The target is Carrier domain-containing protein, from Burkholderiales.

Target sequence: MKSAILKAVEIDARSHEDILDWMTGYLAARLRTDSGSIDVNKQFIEYGLDSADAMRMVGDLEDYLGFELSPSLPYQYPTIDALAQALADLSANR

Starting minibinder sequence: QSPMEIYLLDILAGALELNEMTPEQLKEQQGLTSEQIIEKAKNFLKLIKENEENLKKYRPDPTVQRGIKKFQKFLRELIEEVKEEMAN

Every structure and outcome here is a computed prediction, with nothing measured in the lab.

Q: The binder's Arg59 sits in a loop, forming a salt bridge with target Asp50 and resting against target Ala52. What does Arg59Lys do?

A: Computed binding goes down, and the starting design stays. This candidate cannot be placed reliably on the target, so the cause is unclear, but keeping the positive charge is evidently not enough.

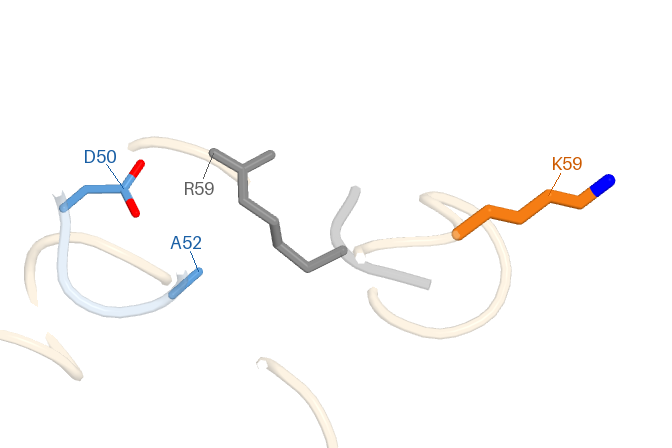
Arg59Lys laid onto the earlier design's pose near target Asp50 and Ala52, with the old side chain gray, the new one orange and target residues blue. Here and below, any dashes link polar atoms that lie close in one sampled model; a bond that most other predictions lack is treated as absent in the text.

Q: In helix 1 of the binder, Glu17 lies against target Tyr75. How does Glu17Thr fare?

A: It is expected to hurt and is set aside. The bound arrangement is uncertain. Threonine is short and branches next to the backbone, so it may reach the ring poorly or sit badly in the helix.

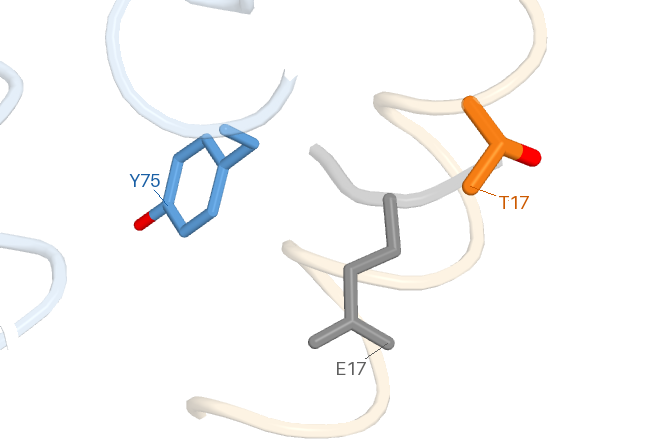
Glu17Thr beside target Tyr75.

Q: Phe71, in the binder's helix 4, touches target Met55. What happens with Phe71Arg?

A: Computed binding falls below that of the starting design. There is no dependable model of the complex, though a charged group may be unwelcome beside a nonpolar methionine.

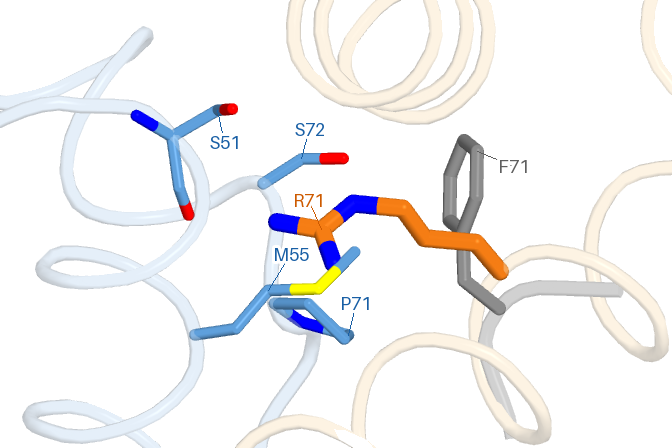
Phe71Arg overlaid on the earlier pose, with target Ser51, Met55, Pro71 and Ser72.

Q: One turn along, the binder's Phe74 rests on target Ser70 and Pro71. What about Phe74Glu?

A: Computed binding goes up sharply, making this the best design so far. Glu74 stays against target Ser70 and hydrogen-bonds to it, suggesting that this loop residue suits a polar partner. Elsewhere, binder Asn19 gains a hydrogen bond to target Ser72 and binder Glu20 meets target Gln76, so the benefit may be spread across the interface.

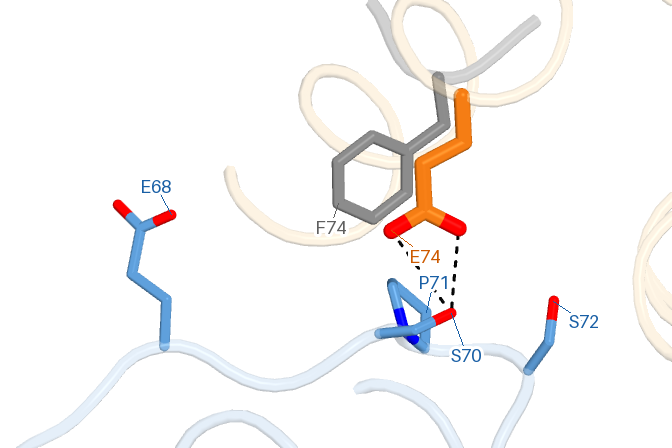
Phe74Glu with target Glu68, Ser70, Pro71 and Ser72.

Q: The binder's loop residue Asp61 forms a salt bridge with target Arg56. With Glu74 carried forward, what does Asp61Trp do?

A: This substitution is expected to hurt badly and is dropped. No trustworthy pose emerges, but tryptophan cannot supply the negative charge, and its bulk may be hard to accommodate.

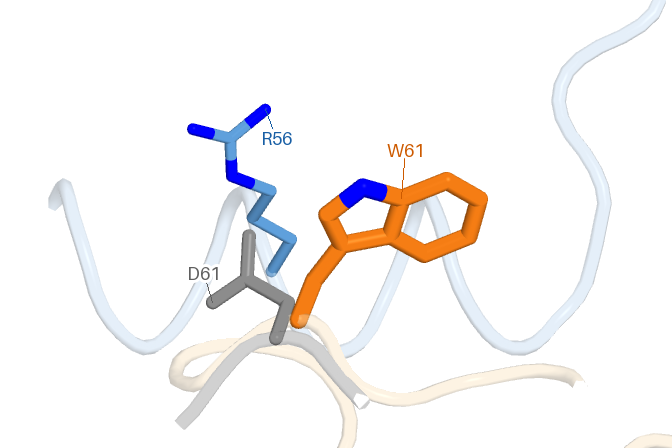
Asp61Trp laid onto the earlier pose beside target Arg56.

Q: Binder Leu16, in helix 1, nestles among target Met55, Pro71, Ser72 and Tyr75, while binder Asp61 pairs with target Arg56. How does Leu16Arg/Asp61Arg compare?

A: Computed binding drops far below the best design so far, and the candidate's placement is unresolved. One arginine would bring charge into a largely nonpolar patch and the other would face a like charge. Either could be responsible.

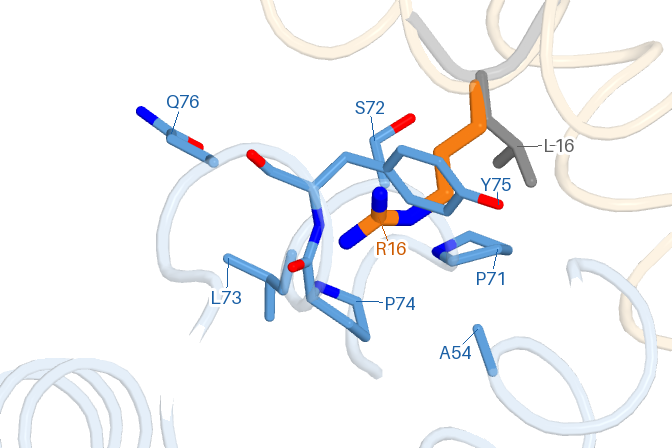
Leu16Arg overlaid on the earlier pose, near target Pro71, Ser72, Tyr75 and their neighbours.

Q: On the binder's helix 1, Ala13 grazes target Ser51 and Tyr75, and Glu17 leans on that same tyrosine. What comes of Ala13Ser/Glu17Lys?

A: Computed binding is about unchanged, and neither substitution is kept. Ser13 remains at the fringe, and Lys17 lies against the tyrosine as glutamate did. Taken with the threonine result, this suggests that position 17 depends more on a long, flexible side chain than on its charge.

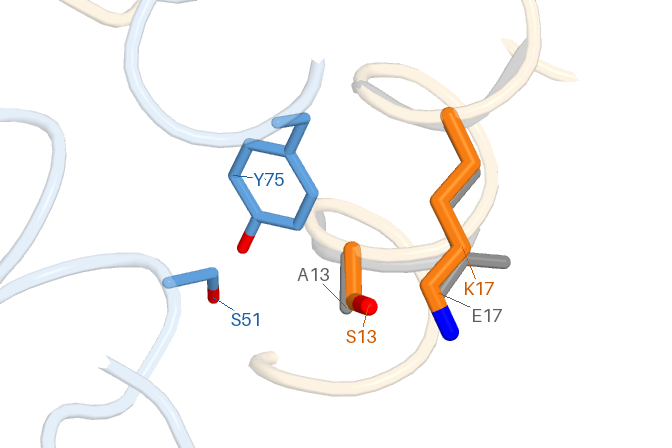
Ala13Ser/Glu17Lys with target Ser51 and Tyr75.

Q: From helix 4, binder Lys70 makes a salt bridge to target Glu62, touches target Glu68 and Pro71, and hydrogen-bonds to the backbone of target Leu69. What is the effect of Lys70Ile?

A: Computed binding goes down steeply, so lysine stays. Without a reliable pose, the reason is a guess. Isoleucine cannot make lysine's polar contacts, but its shape may matter more, since branching beside the backbone can be awkward in a helix.

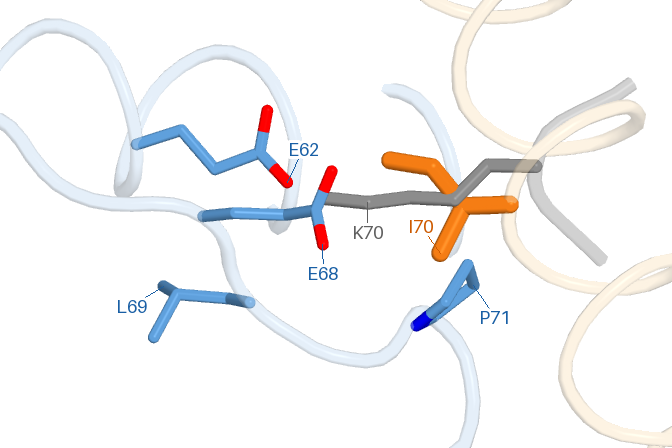
Lys70Ile with target Glu62, Glu68, Leu69 and Pro71.

Q: Leu16Ile swaps one isomer for another where the binder meets target Met55, Pro71, Ser72 and Tyr75. How does it do?

A: It is expected to hurt a great deal, and leucine is retained. Ile16 keeps its other partners but loses target Pro71. Binder Leu9, Glu17 and Glu20 also lose contact with target Ala52, Tyr75 and Gln76, respectively. Moving a single branch point seems to disturb how helix 1 is seated.

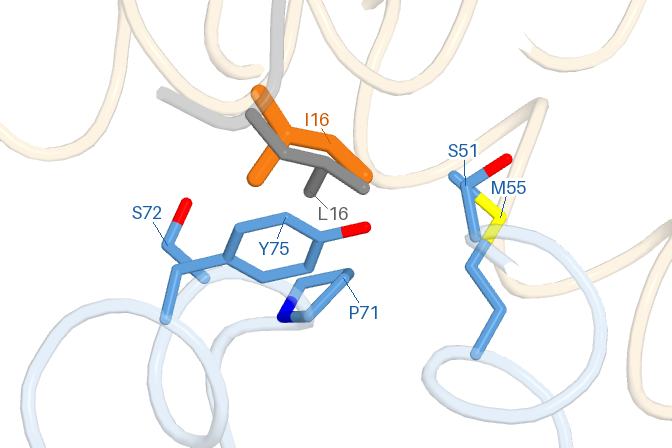
Leu16Ile among target Ser51, Met55, Pro71, Ser72 and Tyr75.

Q: Further along helix 1, binder Glu20 contacts target Tyr75 and Gln76. Where does Glu20Ala leave the design?

A: Computed binding goes up, and this candidate becomes the best design so far. Alanine keeps both contacts. Binder Leu16 gains a backbone hydrogen bond to target Ser72 and binder Lys70 a salt bridge to target Glu68, although binder Leu9 loses target Ala52. A small, uncharged side chain may let the helix settle more comfortably.

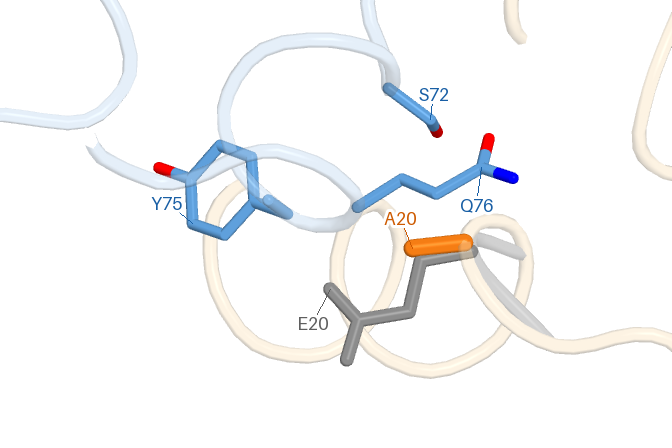
Glu20Ala with target Ser72, Tyr75 and Gln76.

Q: Gly67 in the binder's helix 4 only brushes target Met55 and Pro71. With Ala20 now in place, what does Gly67Trp do?

A: Computed binding falls heavily, so glycine remains. The complex cannot be modelled with confidence. Probably the helix passes too close to the target here to admit a large ring: a residue with little contact does not always mark empty space.

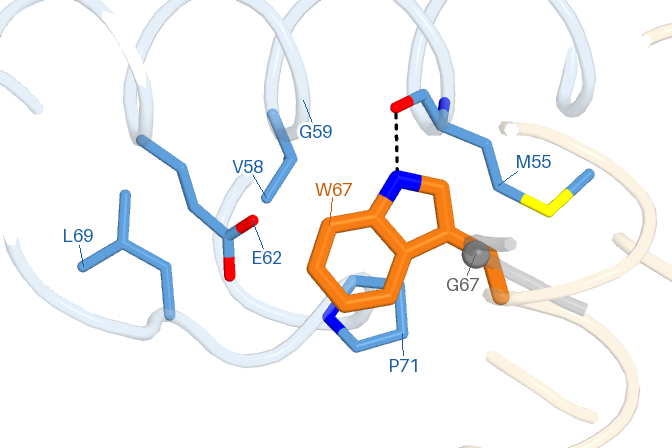
Gly67Trp with target Met55, Val58, Gly59, Glu62, Leu69 and Pro71.

Q: Binder Lys70 now bridges to target Glu62 and Glu68 while contacting target Leu69 and Pro71, and binder Glu74 hydrogen-bonds to target Ser70. What follows from Lys70Asn/Glu74Met?

A: Computed binding holds about level, and the pair is not adopted. Asn70 has no lasting contact with the target, while Met74 lies against target Ser70 and Pro71. The lost polar contacts may be dispensable, or methionine's packing may compensate for them.

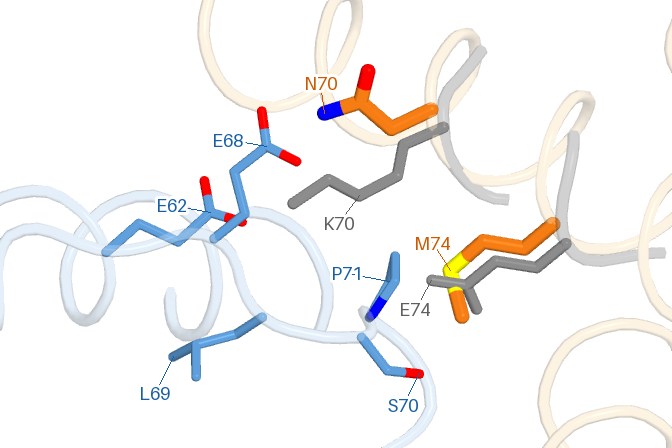
Lys70Asn/Glu74Met with target Glu62, Glu68, Leu69, Ser70 and Pro71.

Q: Binder Asp61 pairs with target Arg56, and binder Val64 in helix 4 touches both that arginine and target Ala52. How about Asp61Glu/Val64Ala?

A: Together they are expected to hurt severely, and both are discarded. Glu61 preserves the salt bridge, and Ala64 still touches the arginine but no longer reaches target Ala52. Lost nonpolar packing is a plausible cause, though the longer acid could also strain the loop.

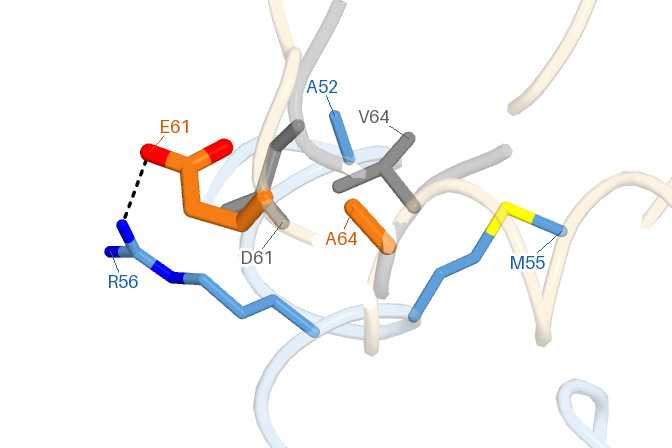
Asp61Glu/Val64Ala with target Ala52, Met55 and Arg56.

Q: Binder Arg59 still bridges to target Asp50 and touches target Ala52, while binder Phe71 now rests on target Pro71. What does Arg59Ile/Phe71Leu bring?

A: The pair is expected to help and gives a new best design so far. Ile59 only skims target Ala52, as Leu71 does target Pro71 and Ser72. Binder Leu9 regains target Ala52, and binder Val64 picks up target Met55 as binder Leu12 slips off it. This repacking might explain the gain, but neither substitution can be credited alone. The salt bridge at position 59 appears dispensable here.

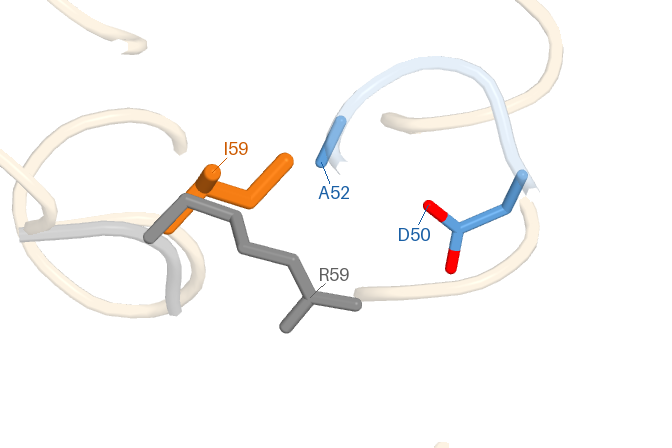
Arg59Ile beside target Asp50 and Ala52.

Q: In that updated binder, Leu12 of helix 1 makes only glancing contact with target Ser51 and Met55. How does Leu12Ile fare?

A: Computed binding scarcely moves, so leucine stays. Ile12 packs against both target residues, and binder Leu71 also reaches target Met55. Extra contacts in a model need not mean stronger predicted binding.

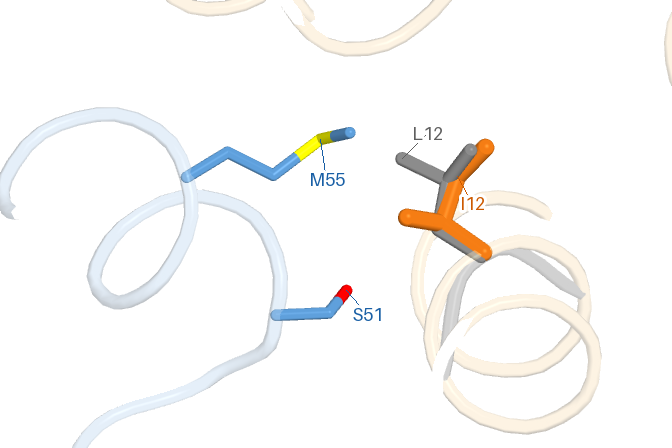
Leu12Ile with target Ser51 and Met55.

Q: Next door, binder Ala13 lies just within reach of target Ser51 and Tyr75. What happens with Ala13Asn?

A: It is expected to make little difference and is not kept. Asn13 touches target Tyr75 and hydrogen-bonds to it, but that bond may only repay the cost of pulling both polar groups away from water.

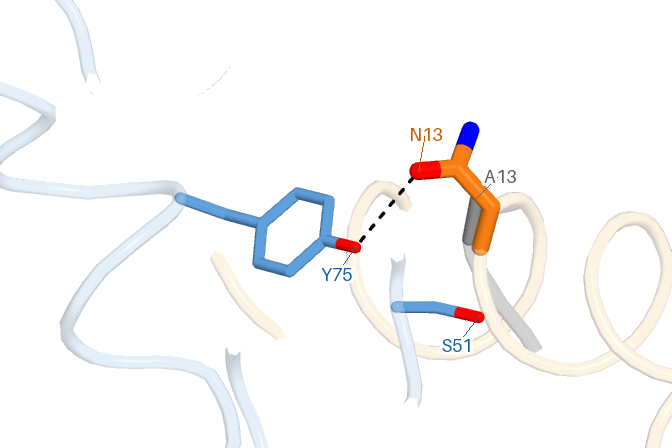
Ala13Asn with target Ser51 and Tyr75.

Q: Binder Lys70 currently pairs with target Glu62, touches target Glu68 and Pro71, and bonds to the backbone of target Leu69. What does Lys70Leu do?

A: Computed binding stays about the same, and lysine is retained. Leu70 keeps the packing on target Glu68 and Pro71, while binder Arg66 takes over the salt bridge to target Glu62. The contrast with isoleucine points to shape more than charge, although the two were tried in different versions of the binder.

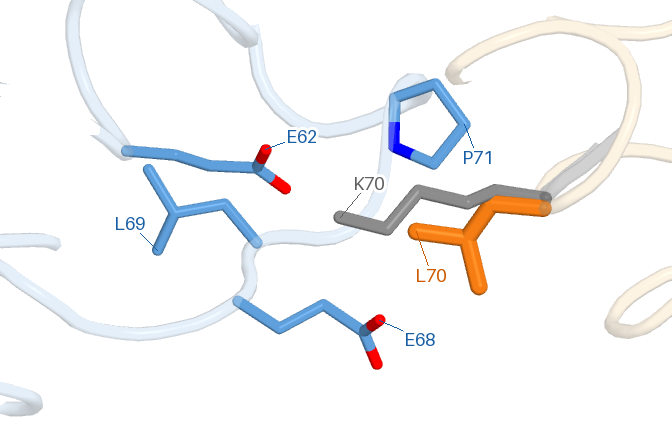
Lys70Leu with target Glu62, Glu68, Leu69 and Pro71.

The best design overall carries Glu20Ala/Arg59Ile/Phe71Leu/Phe74Glu. Its computed binding is far above that of the starting design, and its interface is predicted with confidence.

Final sequence: QSPMEIYLLDILAGALELNAMTPEQLKEQQGLTSEQIIEKAKNFLKLIKENEENLKKYIPDPTVQRGIKKLQKELRELIEEVKEEMAN

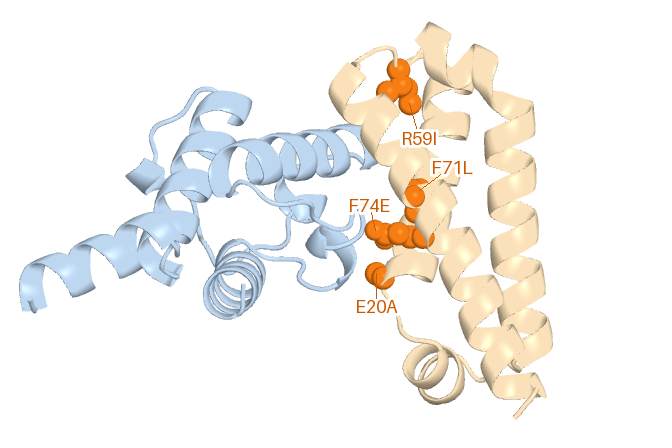
The whole final complex, with the target pale blue, the binder pale orange and side chains that differ from the start as orange spheres.

The predictions favor a binder that lays two helices across the target, with a nonpolar centre and polar edges. In the centre, binder Leu16 fits among target Met55, Pro71, Ser72 and Tyr75, while binder Leu9, Val64 and Ile68 together cover target Ala52 and Met55. At the edges, binder Asp61 pairs with target Arg56, and binder Asn19 and Glu74 hydrogen-bond to target Ser72 and Ser70, respectively.

On the binder, the predictions favor leucine specifically at 16, a long side chain of either charge at 17, alanine over glutamate at 20, and glutamate over phenylalanine at 74. Asp61 and Val64 are best kept together, and Ile59 and Leu71 are supported only as a pair. Position 70 accepts leucine as readily as lysine.

The changes expected to hurt include branching next to the backbone at binder positions 16, 17 and 70, tryptophan at 61 or 67, lysine at 59 and arginine at 71. Against this target, how a side chain fits often seems to matter more than whether it adds a contact.